# Side-chain replacements in a minibinder against ribosome-binding factor A

The target was ribosome-binding factor A from Acidobacteriota.

Target sequence: MEQRALKHHRERLGEAIREEIGAILEGELGDPRIGLVTVSEVMIASNGKSAIVLVAVAGEEQEAVDTLEGLAAATGYIRHEVAARLGLRVAPELLFRLDQTERYGGRVEELLKRVNKRKKSSR

Starting minibinder: MTLESAIRRARRVLGILEDMLETGDNDEEAIAILVEKLEDFEEFVEENGVGDDDDIADLVEDAEEMKEFFRERLANQ

Predicted complex (target, then binder):
């Protein structure tokens, strides 16, 4: 099916983008805020216009904050390099976020109840 | 496309969305992408007939609840 082929294409493109960003981060961002970082995954939107770039940052919480600030300042450069290296006419907009796999505790129902009660109390 | 990688992504996505709820992060673009990936996970589970596993069923239930909560928020935009 065409939709299934489009999903496979986006998955392949996401993996290619992950590899290129990884190379860029290893070599040539001179921003001292950027610590030891690994790109865990790239998840491209179905419309192809944006992508979440998940990163794992070594060290304490401050190193993660500093790294995300440095990556945000470099998004234009990184996006341009990714497009050039992969031969894309337009690369997706990059949304850098921390990889938080261990955050998920399997209590989504309880979390949603807390969030909903906070909203009721603010009316 | 492996089951292990699909489960890993689903857990990553749920973890990010939980963090966003707790911190009040309303990045609509990120939320839309993350909701799409939960939909992709549920389709993967259905296509592969693996929904009877207890751990996978729990992930699907969490994904449904998170999607419904955020769809209400996205629809009010």
């Amino acid at each position: 099916m065409e939709q299934r082929a489009l999903k496979h294409h986006r998955e392949r493109l996401g993996e290619a983008i992950r590899e290129e960003i990884g190379a860029i981060l290893e070599g040539e961002l001179g921003d001292p805020r950027i610590g030891l970082v690994t790109v865990s995954e790239v998840m491209i939107a179905s419309n192809g216009k944006s992508a979440i770039v998940l990163v794992a940052v070594a060290g304490e919480e401050q190193e993660a904050v500093d790294t995300l600030e440095g990556l945000a300042a470099a998004t234009g450069y990184i996006r341009h390099e990714v497009a050039a290296r992969l031969g894309l006419r337009v690369a997706p907009e990059l949304l850098f976020r921390l990889d938080q796999t261990e955050r998920y505790g399997g209590r989504v129902e309880e979390l949603l109840k807390r969030v909903n009660k906070r909203k009721k109390s603010s009316r | 496309m492996t089951l292990e990688s699909a489960i890993r992504r689903a857990r990553r996505v749920l973890g990010i969305l939980e963090d966003m709820l707790e911190t009040g992060d309303n990045d609509e673009e990120a939320i839309a992408i993350l909701v799409e990936k939960l939909e992709d996970f549920e389709e993967f589970v259905e296509e592969n007939g693996v929904g009877d596993d207890d751990d996978i069923a729990d992930l699907v239930e969490d994904a449904e609840e998170m999607k419904e909560f955020f769809r209400e928020r996205l629809a009010n935009q």

All structures and binding effects described here were computed, and none was measured experimentally.

## A30→D, E36→Q and F69→Q

Together, A30→D, E36→Q and F69→Q were predicted to destabilize the complex severely relative to the starting binder, which remained the baseline. In binder helix 2, D30 formed a salt bridge with target R97 but also placed a charge against nonpolar target I52, while Q36 lost the glutamate's hydrogen bonds to target S46. In helix 3, Q69 gave up the phenylalanine's packing on target L112 and V115. The binder shifted, and its first helix lost contact with target L111. Weaker nonpolar packing may explain the result, although no replacement could be blamed individually.

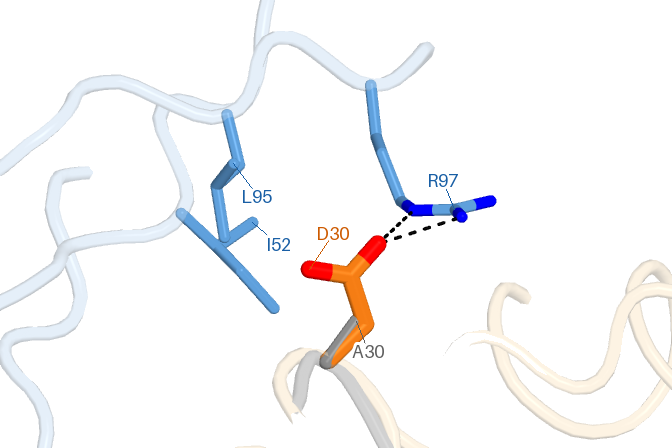
A30→D near target I52, L95 and R97, with the old binder overlaid on the new pose (old side chain gray, new side chain orange, target residues blue). Dashes in these pictures mark polar contacts in a single prediction; only those that persist from model to model count as bonds in the text.

## E43→Q

The E43→Q replacement in helix 2 was predicted to be tolerated, and the baseline was kept. A salt bridge to target K7 became a hydrogen bond to the same lysine, suggesting that a neutral polar partner sufficed.

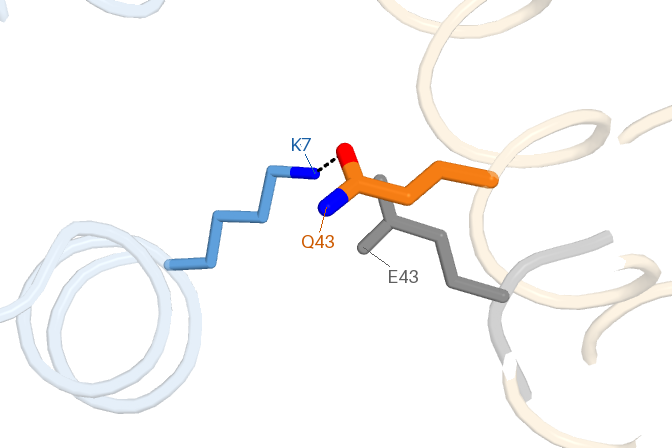
E43→Q beside target K7.

## I16→E

I16→E, in helix 1, was predicted to stabilize the complex and entered the baseline. The isoleucine had packed on target L54. Glutamate preserved that contact, added a salt bridge to target R97 and hydrogen-bonded to the backbone of target Q100. These polar interactions apparently outweighed the nearby negative charge of target D99 and the loss of binder D27's salt bridge to the same arginine.

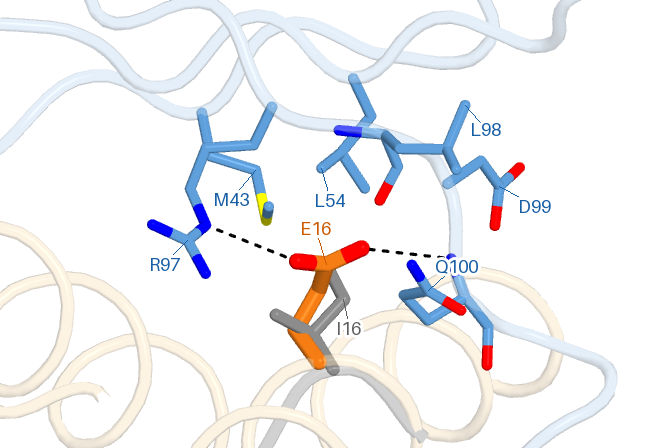
I16→E among target L54, R97, D99 and Q100.

## E18→A

The design carrying E18→A was predicted to be advantageous and became the baseline. The helix 1 glutamate had lain against target Y104 and L111, whereas alanine touched target R103. Binder E61 and D62 also gained salt bridges to target R107. Removing a long, charged side chain from a largely nonpolar surface may have let this target helix settle more favorably against the binder.

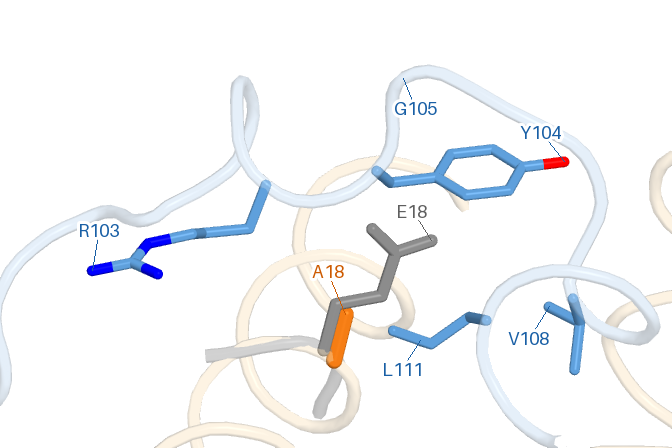
E18→A near target R103, Y104 and L111.

## E16→I, E65→K and R73→A

Combining E16→I, E65→K and R73→A was predicted to destabilize the complex, so none was retained. In helix 3, K65 turned a like-charge approach to target E109 into a salt bridge, and A73 removed a possible repulsion from target K119. However, I16 kept only its packing on target L54, losing the polar bonds to target R97 and Q100. Undoing the earlier gain at binder position 16 was a plausible cause, but this design did not separate the replacements.

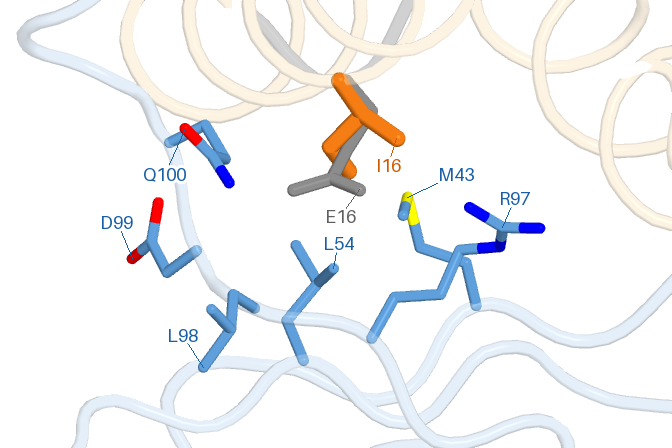
E16→I near target L54, R97 and Q100.

## L14→Y, D19→L and D62→Y

The set L14→Y, D19→L and D62→Y was predicted to be highly damaging and was discarded. In helix 1, Y14 contacted target V108 instead of Y104, and L19 lost the aspartate's salt bridge to target R103. In helix 3, D62 had made polar bonds to target Y104, R107 and the V108 backbone, but Y62 only packed on target L111. The binder moved as well, possibly because the added rings were too bulky for the original arrangement.

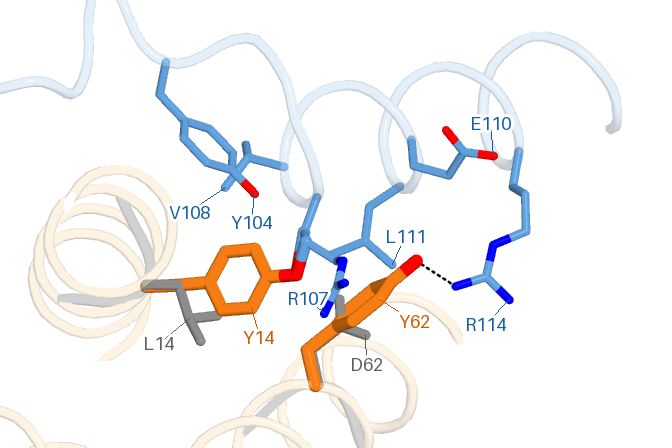
D62→Y and L14→Y near target Y104, R107, V108 and L111, with the old binder overlaid on the new pose.

## R73→Q

R73→Q was predicted to leave stability essentially unchanged, and the baseline stood. The arginine, late in helix 3, had been close to the like charge of target K119, while glutamine made no persistent contact. Any repulsion at this edge of the interface therefore seemed minor.

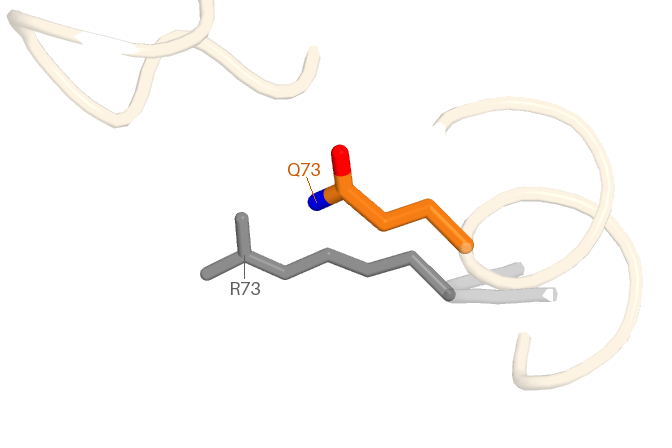
R73→Q, with the old binder overlaid on the new pose and no target residue near enough to be shown.

## G15→A, D19→Y and A30→I

Introduced together, G15→A, D19→Y and A30→I were predicted to stabilize the complex, and all were carried into the baseline. In helix 1, G15 had only grazed the target, whereas A15 packed on target Q100 and Y104. Y19 packed on the same pair, giving up the salt bridge to target R103. In helix 2, I30 extended the alanine's contact with target R97 to target I52 and L95, a nonpolar strand surface suited to a branched hydrocarbon. Binder L14 and A18 also came to rest on target V108. Fuller packing probably underlay the gain, though this design alone could not apportion it.

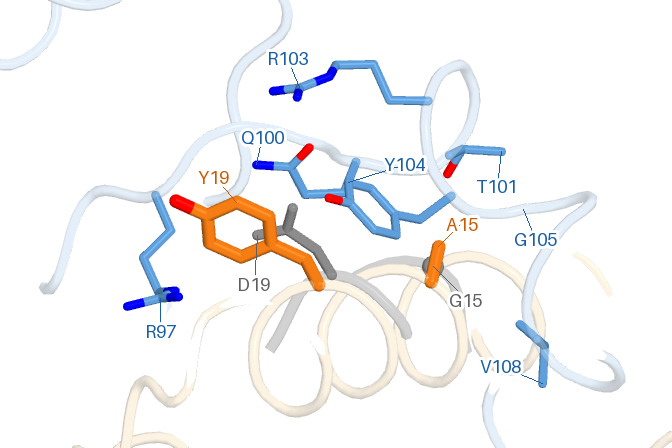
G15→A and D19→Y beside target Q100, R103 and Y104.

## E72→D

Shortening a helix 3 side chain by E72→D was predicted to be tolerated, leaving the baseline as it was. Glutamate had formed a salt bridge with target K119, and aspartate made no lasting contact. This peripheral ion pair appeared to contribute little.

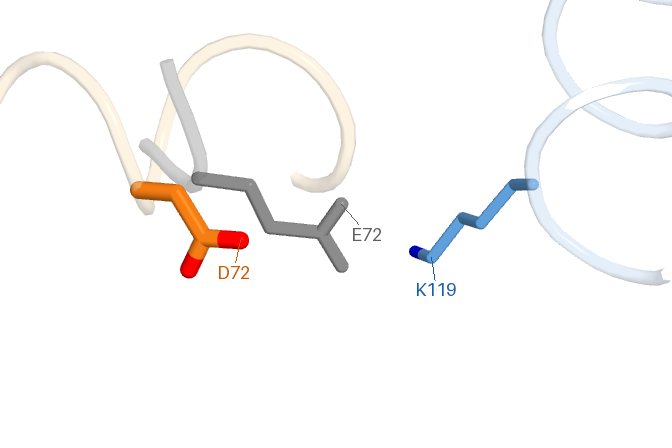
E72→D near target K119.

## E65→R

The charge reversal E65→R was predicted to be neutral and was not adopted. Both side chains packed from helix 3 onto target L112, and a hydrogen bond to target N116 was exchanged for one to the L112 backbone. A long polar side chain of either charge seemed adequate here.

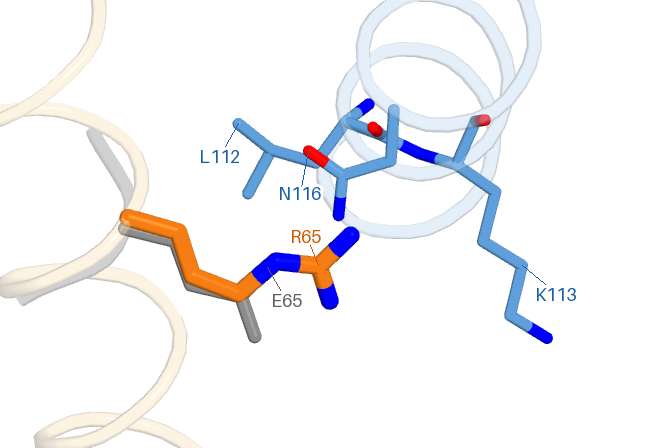
E65→R beside target L112 and N116.

## Y19→I

Y19→I was predicted to be damaging, so tyrosine stayed in the baseline. Isoleucine still touched target Q100 and Y104, but neighboring contacts were lost: binder A15 with target Q100, binder A18 with target V108, and binder L21 with target V115. The flat ring may have seated helix 1 in a way that a shorter, branched side chain could not.

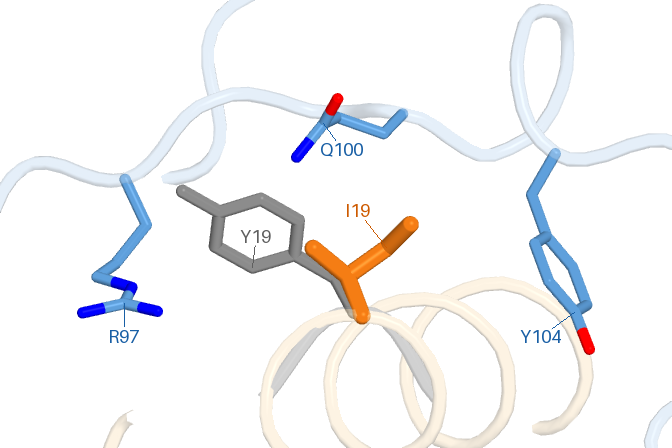
Y19→I beside target Q100 and Y104.

## K37→L

In helix 2, K37→L was predicted to destabilize the complex and was not kept. Leucine preserved the packing on target M43 and removed a like charge near target R10, but it could not reproduce the lysine's hydrogen bond to the backbone of target I44. Binder L14 and A18 also lost contact with target V108. The backbone bond may have helped position the binder, at a benefit exceeding the cost of repulsion.

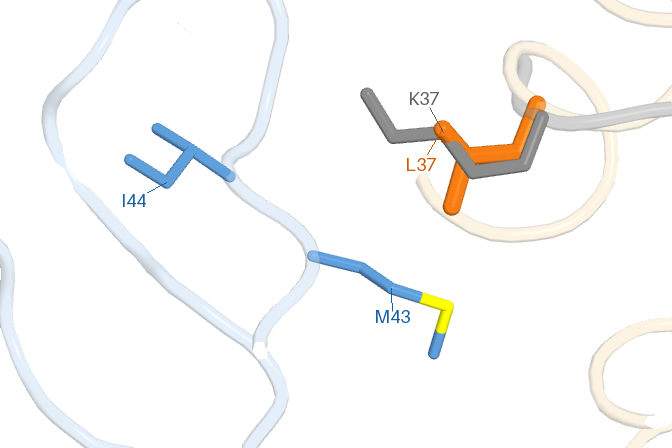
K37→L beside target M43 and I44.

## E36→Y

E36→Y was predicted to be tolerated, with no change of baseline. The glutamate's hydrogen bonds to target S46 gave way to ring packing on that loop residue, and binder I33 and L34 gained contact with target M43. Either those bonds mattered little or the added packing compensated for them.

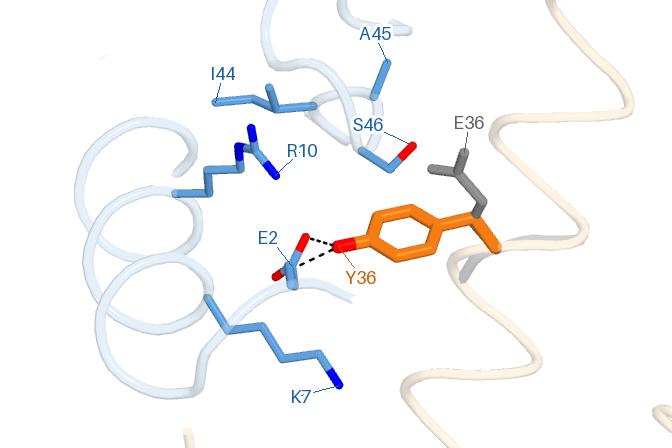
E36→Y near target A45 and S46.

## Y19→W

Enlarging the ring through Y19→W was predicted to destabilize the complex, and the baseline retained tyrosine. Tryptophan reached target R103 in addition to Q100 and Y104. However, binder A18 lost its packing on target Y104 and V108, and binder E22 no longer packed on target Y104. Together with the isoleucine result, this suggested that fit mattered more than size or hydrophobicity alone.

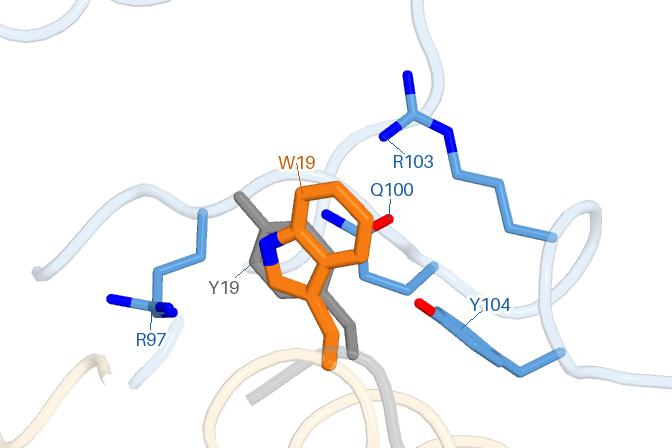
Y19→W near target Q100, R103 and Y104.

## E16→L

E16→L was predicted to have little net effect, so E16 remained. In this baseline, the glutamate's contact had narrowed to its salt bridge with target R97. Leucine packed on that arginine instead, while binder R12 and A15 gained contact with target T101. Although glutamate had earlier outperformed isoleucine, its charge appeared dispensable in this setting.

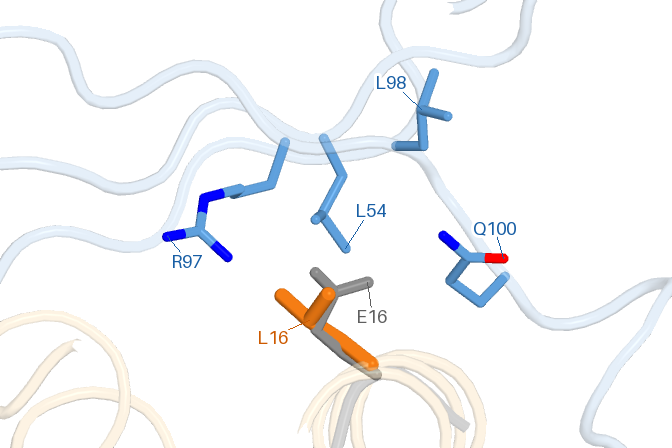
E16→L near target L54 and R97.

## A15→G

The reversion A15→G was predicted to be damaging, and the baseline kept alanine. Without the methyl group, packing on target Q100 and Y104 dwindled to a faint touch, and binder L14 and A18 lost contact with target V108. This replacement isolated a contribution from A15, probably through filling a small gap and perhaps through alanine's greater helix propensity.

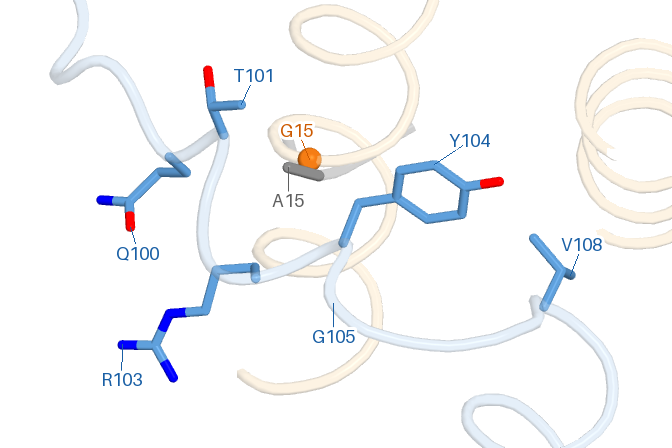
A15→G near target Q100, Y104 and V108.

## The resulting binder and the target's preferences

The best design carried G15→A, I16→E, E18→A, D19→Y and A30→I. It was predicted to form a far more stable complex than the starting binder, with a confidently modelled interface.

Final sequence: MTLESAIRRARRVLAELAYMLETGDNDEEIIAILVEKLEDFEEFVEENGVGDDDDIADLVEDAEEMKEFFRERLANQ

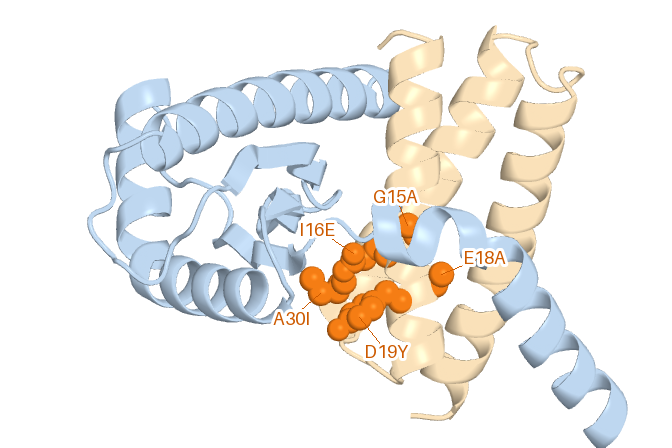
The final complex, with the target pale blue, the binder pale orange and side chains differing from the start as orange spheres.

The predictions favored a close fit between binder helix 1 and the target surface formed by Q100, Y104 and V108. This called for alanine at binder positions 15 and 18 and tyrosine at 19. Position 16, facing target R97, accepted glutamate or leucine.

On the target's strands, nonpolar binder residues V13, I30, I33 and L34 covered M43, I52 and L95, although none was tested alone. Binder position 37 favored lysine, which could bond to the target I44 backbone. Binder R9 and R12 paired with target E41 in the model, and binder M66 and F69 packed on target L112 and V115, but their individual contributions were not established. Binder positions 36, 43, 65, 72 and 73 each tolerated a replacement without gain.

The predictions argued against glycine at binder position 15, glutamate at 18, isoleucine or tryptophan at 19, and leucine at 37. The largest predicted losses came from combined replacements that shifted the binder: one set put polar groups at the nonpolar contacts of positions 30 and 69, and the other put bulky rings at 14 and 62.